Minibinder variants against ThiC

The target is the thiamine biosynthesis protein ThiC from Thermoprotei. The site combines exposed strand backbone, which offers hydrogen bonds, with largely nonpolar side chains on neighbouring helices, strands and loops. The chemical problem for a 63-residue minibinder is to pair with that polar backbone while fitting the uneven hydrophobic surface around it.

Target sequence: MGIIDEAKRGQITDEMRAISKLEGIPVEKVRNRISEGKIMLIRNAKYPSRKLVPIGKGLTTKVNVNIGTSSEVVDLDMELQKVKVANKWGDTLMDLSTGGDLDAIRRDIIKASDLPVGTVPVYQIFIESFKKKSGGAYFTEDELLNTVEKHLKDGLNPFSR

Starting binder sequence: MTKEELDKLADEIIDHLERGIDLPMLVFEERDEEGRVIQLTVFHKDAGIFMLIKLIGLKLIKN

This is the structural model for those sequences.
């Protein structure tokens, strides 16, 4: 049963209490705003120490950290060091890698991150299409859907292939 | 792409992900001044990932 369903049923959960404390908002208001879709909660439940990140209008500003390889510099160890900094000081992380094995890099970043990791699936499609000399401008709907699904599945199972 | 084409593509992405994953997702739609869906932001409450799926400007080839 999801936090939105619980909010719509009038329930107060431990997550709602945590958001209330973090943001300084009455817990009933938090519940109501979650039920209305005005506040959402992001975390990675696979790692119990993962940071709780409430997002919504009127909440405190969150810090997003952009990282990623370039076509000229593919240094995964450097990117993983940036992940360590983001774990300590950031709220969310974006993997914007353009060079190297983008799938492998994404999976390693997700594994190392305590934060939610953002990706841009269309960006990967364009980069990979450009490498194939297809002009980089055209792809099928199936390519889009498959790439989006792959990114989501990598986030759900960072240790599987 | 027209508004109708973008709405259909957004629905197909959401449906595809929901069929492949048994857990509910949160999806936020960004729209331009003409009401066209220009981007989806997709979260899964228990996943360590979120996605920005830009829809406007795509050049799709029919399968």

All structures and binding outcomes here are computed predictions, not measurements. Each design is compared with the reference, the best binder so far, which at first is the starting sequence.

1. The changes are I13→P in the binder's first helix and D46→E in the loop before its third strand. I13 rests on target L145, while D46 only grazes target R43 and A45. In this variant, the binder's predicted hold on the target is weaker, and the reference stays. No reliable bound arrangement emerges. Proline may disrupt the helix, but the effects of the two changes cannot be separated.

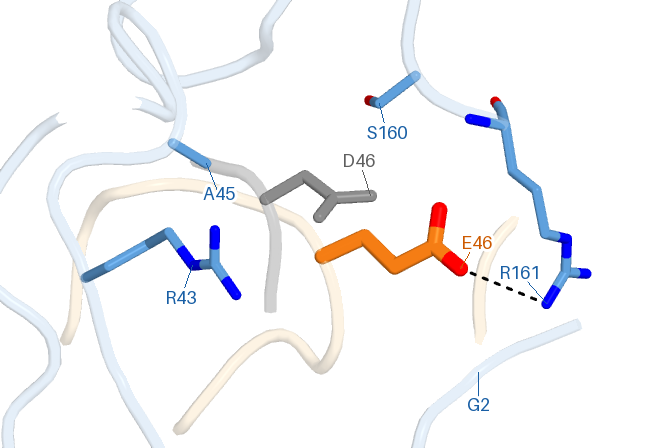
Binder D46→E near target R43 and A45, with the old side chain gray, the new one orange and target residues blue. Here and below, any dashes link polar atoms that lie close in one sampled model; only those that persist from model to model count as bonds in the text.

2. F50→E alters the binder's third strand. F50 lies against target T92, M94, P116, V117 and G118, and its backbone hydrogen-bonds to target V117 and T119. Given this change, the model expects diminished binding, so F50 is retained. The binder cannot be placed with confidence. A likely reason is that glutamate replaces a broad aromatic surface with a charge that is costly to bury on this mostly nonpolar patch.

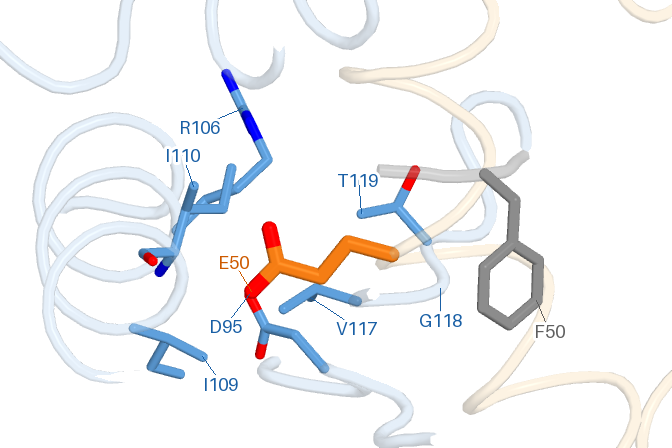
Binder F50→E, laid onto the reference pose, with target I110, V117, G118 and T119.

3. M51→V changes the next strand residue, which touches target P121 and the helical residues V148, H151 and L152. Where this change is made, predicted affinity climbs, and the design becomes the reference. V51 keeps these partners except L152. Binder I21 gains target L145 and V148, while binder H16 trades its hydrogen bond to target E149 for contact with E141, and binder L9 and I13 lose some packing. Valine's preference for strands may help, as may the resettling of the binder's helix around a shorter side chain.

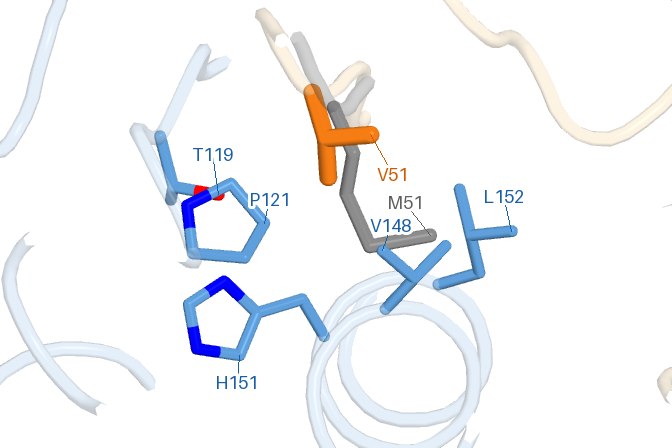
Binder M51→V with target P121, V148, H151 and L152.

4. L17→P falls in the binder's first helix, where leucine meets target L145 and V148. Carrying this change, the binder is predicted to bind far worse than the reference, and L17 stays. The model finds no dependable complex. Proline lacks the amide hydrogen needed for helical hydrogen bonding, so it probably distorts the helix as well as removing leucine's nonpolar contact.

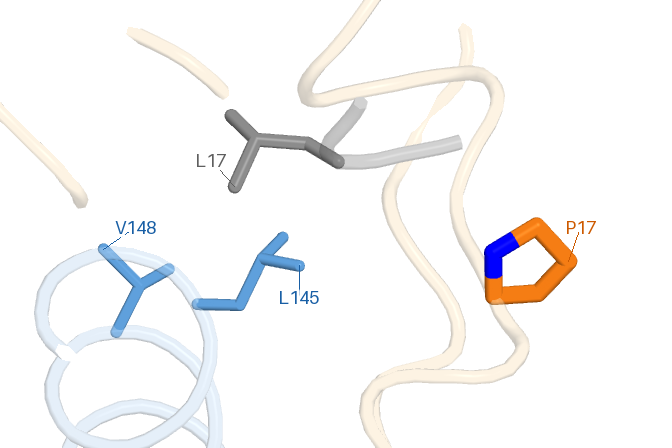
Binder L17→P, laid onto the reference pose, with target L145 and V148.

5. L23→M replaces a binder loop residue that leans on target K153. When modelled, this change appears to leave binding about the same, and it is not carried forward. M23 touches target L152 and L156 as well as K153. The wider contact brings no clear benefit, perhaps because two long nonpolar side chains can do much the same job here.

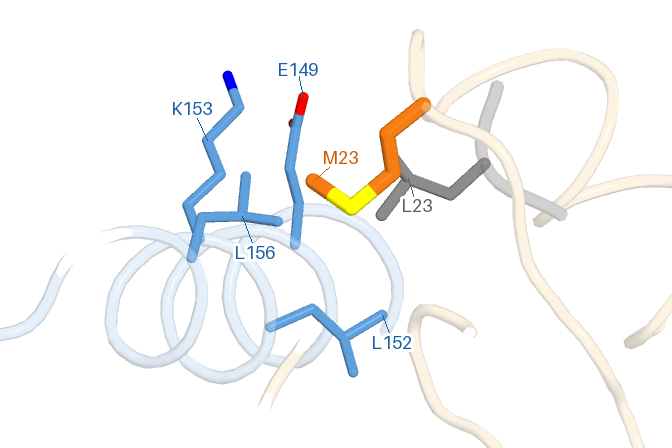
Binder L23→M with target L152, K153 and L156.

6. I13→Y changes a binder helix residue that, in the current reference, sits against target L144. In the I13→Y variant, the computed hold on the target is far weaker, so isoleucine remains. With no trustworthy placement, the new contacts are unknown. The larger ring and its hydroxyl may fit poorly where the binder and target helices meet.

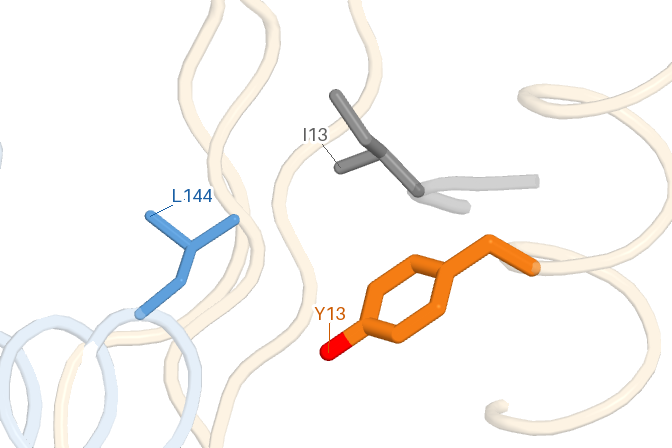
Binder I13→Y, laid onto the reference pose, with target L144.

7. L52→Q lies in the binder's third strand, where leucine touches target M94 and shares a backbone hydrogen bond with target T119. Given L52→Q, the model expects improved binding, and this design is the new reference. Q52 preserves the backbone bond but loses the M94 contact, and binder H16 gains a hydrogen bond to the backbone of target E141. Glutamine may suit a partly exposed position, though the local contacts do not explain the gain.

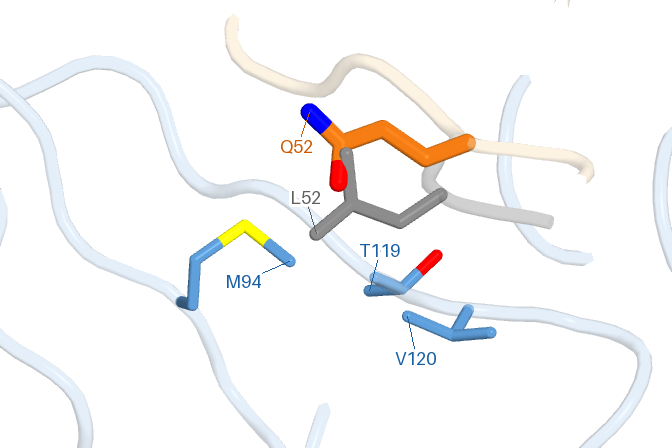
Binder L52→Q with target M94, T119 and V120.

8. D46→F changes a binder loop residue that brushes target R43, A45, R50 and L156. With this change, predicted affinity falls sharply, and the reference is kept. The bound geometry is uncertain. Such light contacts do not account for the loss, but aspartate often stabilizes turns, and a bulky ring may upset the loop's shape.

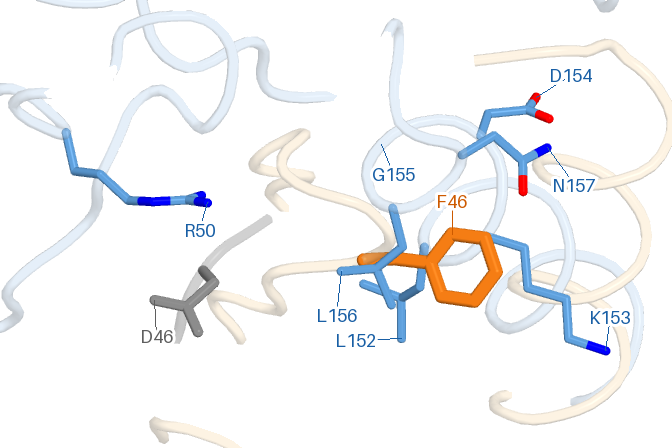
Binder D46→F, laid onto the reference pose, with target R50, G155 and L156.

9. A47→G removes the methyl group with which this binder loop residue touches target L156. Carrying A47→G, the binder is expected to bind far worse than the reference, so the change is dropped. No convincing complex is predicted. Glycine offers no side chain to bury and probably also loosens the loop leading into the pairing strand.

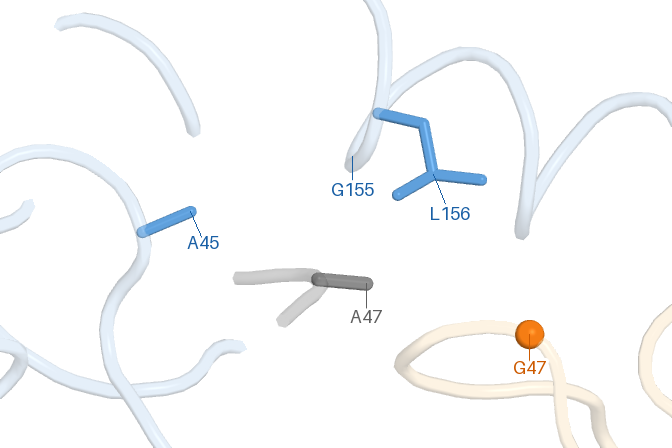
Binder A47→G, laid onto the reference pose, with target A45, G155 and L156.

10. D46→W returns to the binder aspartate that lightly contacts target R43, A45, R50 and L156. The modelled change appears to impair binding severely, and D46 stays. Again the model cannot settle on a placement. Together with the phenylalanine result, this suggests that the loop needs aspartate's small size or polarity at this position.

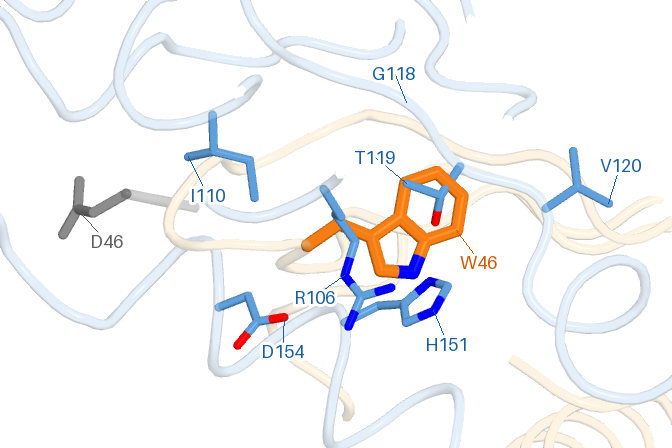
Binder D46→W, laid onto the reference pose, with target I110, T119, H151 and D154.

11. L23→V shortens a binder loop residue that now rests on target L156. In the L23→V variant, the predicted hold is weaker, and leucine is retained. V23 makes no consistent contact with the target. Reach seems to matter, since leucine and methionine both span a gap that valine does not.

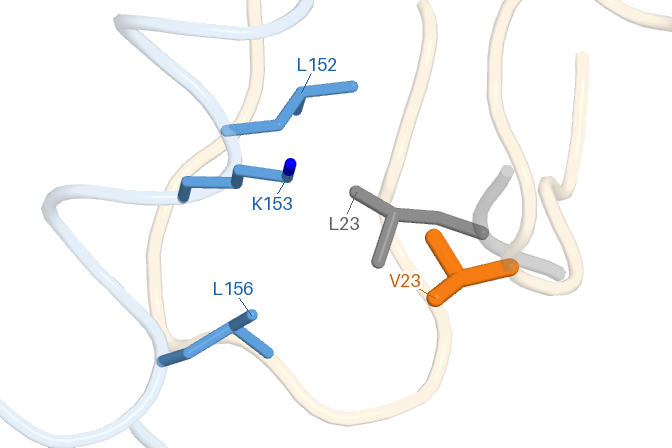
Binder L23→V with target L152, K153 and L156.

12. V42→Y is in the binder's second strand, where valine has only glancing contact with target L152. Given this change, the model expects greatly diminished binding, and the reference stands. There is no reliable structure of the complex to explain why. Tyrosine may crowd either the interface or the binder's own core.

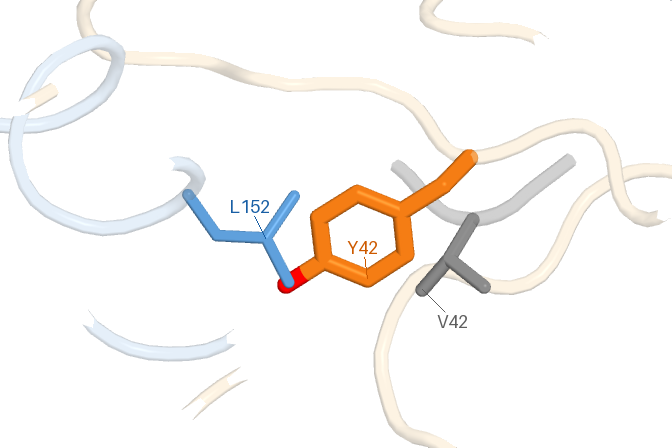
Binder V42→Y, laid onto the reference pose, with target L152.

13. H16→I and H44→F are made together. H16, in the binder's first helix, touches target E141 and L145 and hydrogen-bonds to the E141 backbone; H44, in its second strand, touches target L156. Where both changes are made, predicted affinity climbs, and both enter the reference. I16 gives up the hydrogen bond but contacts target E141, L144 and L145, while F44 meets target V148 and L152. Binder R19 also gains a salt bridge to target E141, and binder I13 reaches target F139. Nonpolar side chains plausibly suit this hydrophobic helix face better than histidines, although neither change can be credited alone.

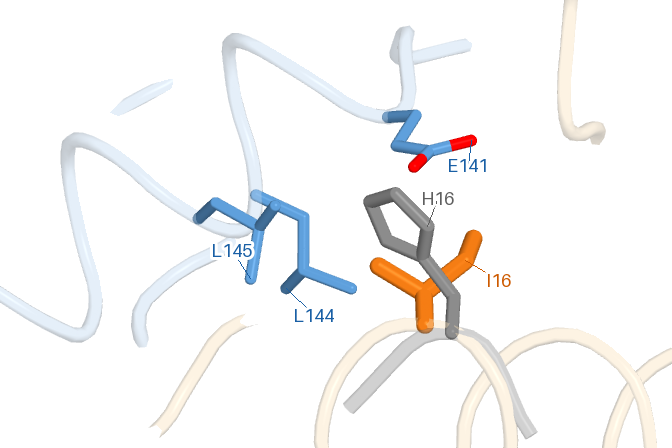
Binder H16→I, with the old binder laid onto the new pose, beside target E141, L144 and L145.

14. A47→I enlarges a binder loop residue that now only skims target R43, A45, L152, G155 and L156. Carrying A47→I, the binder is predicted to bind better than the reference and takes its place. I47 nestles against target L152 and L156 and forms a backbone hydrogen bond with target I42. Binder D46 gains a backbone bond to target A45, while binder G48 loses its bond to target G155. The larger side chain probably anchors the loop, which also fits the loss seen with glycine.

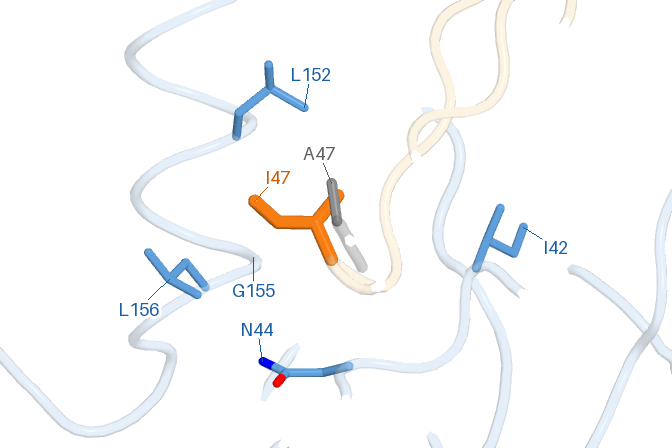
Binder A47→I with target I42, L152, G155 and L156.

15. V51→S changes a binder strand residue whose packing partner is now target P121. In the model, this change appears to impair binding, so valine stays. S51 still touches P121, but binder D46 loses its packing and backbone bond with target A45, as binder G48 gains a backbone bond to target R43. Serine is more polar and favors strands less. Alongside the methionine result, this points to a compact, branched, nonpolar side chain here.

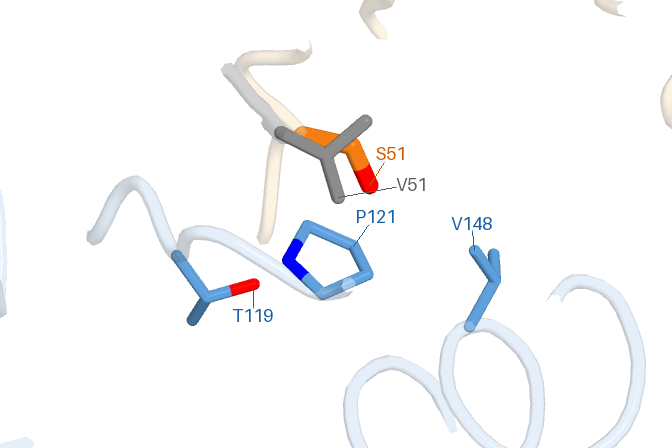
Binder V51→S with target T119, P121 and V148.

16. I49→R and F50→M change neighbours in the binder's third strand. I49 contacts target I110, L152 and G155, while F50 covers target T92, M94 and P116 through G118. In this variant, the predicted hold on the target is far weaker, and neither change is kept. R49 lies against target I110, V117 and L152 and hydrogen-bonds to the backbone of target H151, L152 and D154. M50 retains phenylalanine's partners and backbone bonds. Burying a charge or losing the flat ring could outweigh the new hydrogen bonds, but this design does not distinguish the two.

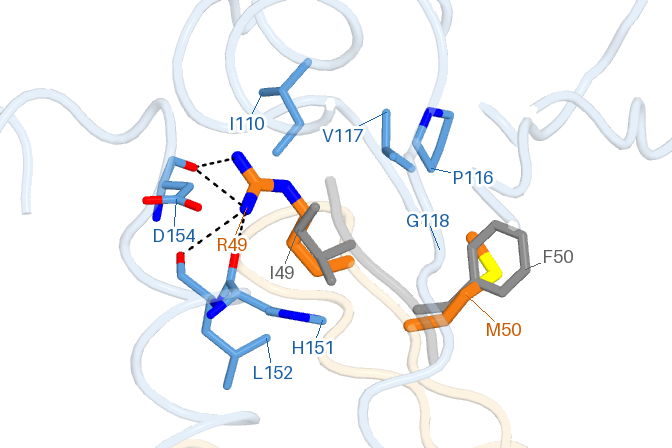
Binder I49→R and F50→M with target I110, P116, V117, H151, L152 and D154.

The best binder overall is design 14, which carries H16→I, H44→F, A47→I, M51→V and L52→Q. It is predicted to bind far better than the start, and its interface is modelled with confidence.

Final binder sequence: MTKEELDKLADEIIDILERGIDLPMLVFEERDEEGRVIQLTVFFKDIGIFVQIKLIGLKLIKN

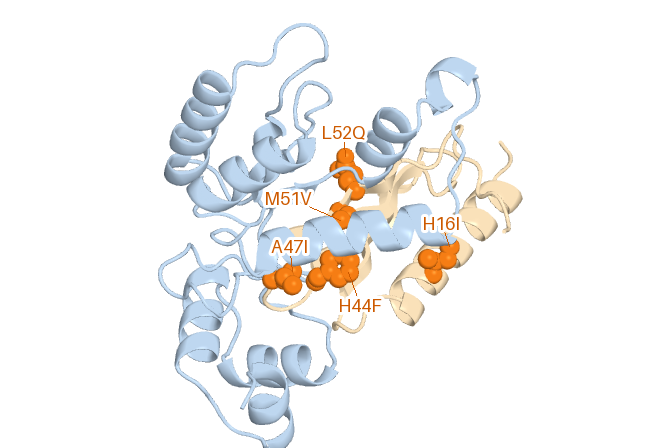
The whole final complex, with the target pale blue, the binder pale orange and side chains that differ from the start as orange spheres.

The predictions favor a binder strand that pairs with the backbone of target V117 and T119. Along it, they favor nonpolar I49 toward target I110 and L152, aromatic F50 over the patch around target M94 and P116, and compact V51 against target P121. Binder position 52 can be polar: glutamine keeps the backbone pairing and, in the final complex, also touches target M94.

Against the target helix running from E141 to L156, the favored binder surface is hydrophobic, built from I13, I16, L17, I21, F44 and I47, with I13 ending up on nearby target F139 and binder R19 pairing with target E141. Binder L26, F28 and F43 also gather around target I55, and binder residues 58 to 61 follow the target loop around F139, though no design tests these positions.

The predictions disfavor proline in the binder's helix, large aromatic rings at positions 13, 42 and 46, shorter side chains at 23 and 47, and serine at 51. They also argue against charge at binder position 50, and possibly at 49, where the strand meets the target's nonpolar surface.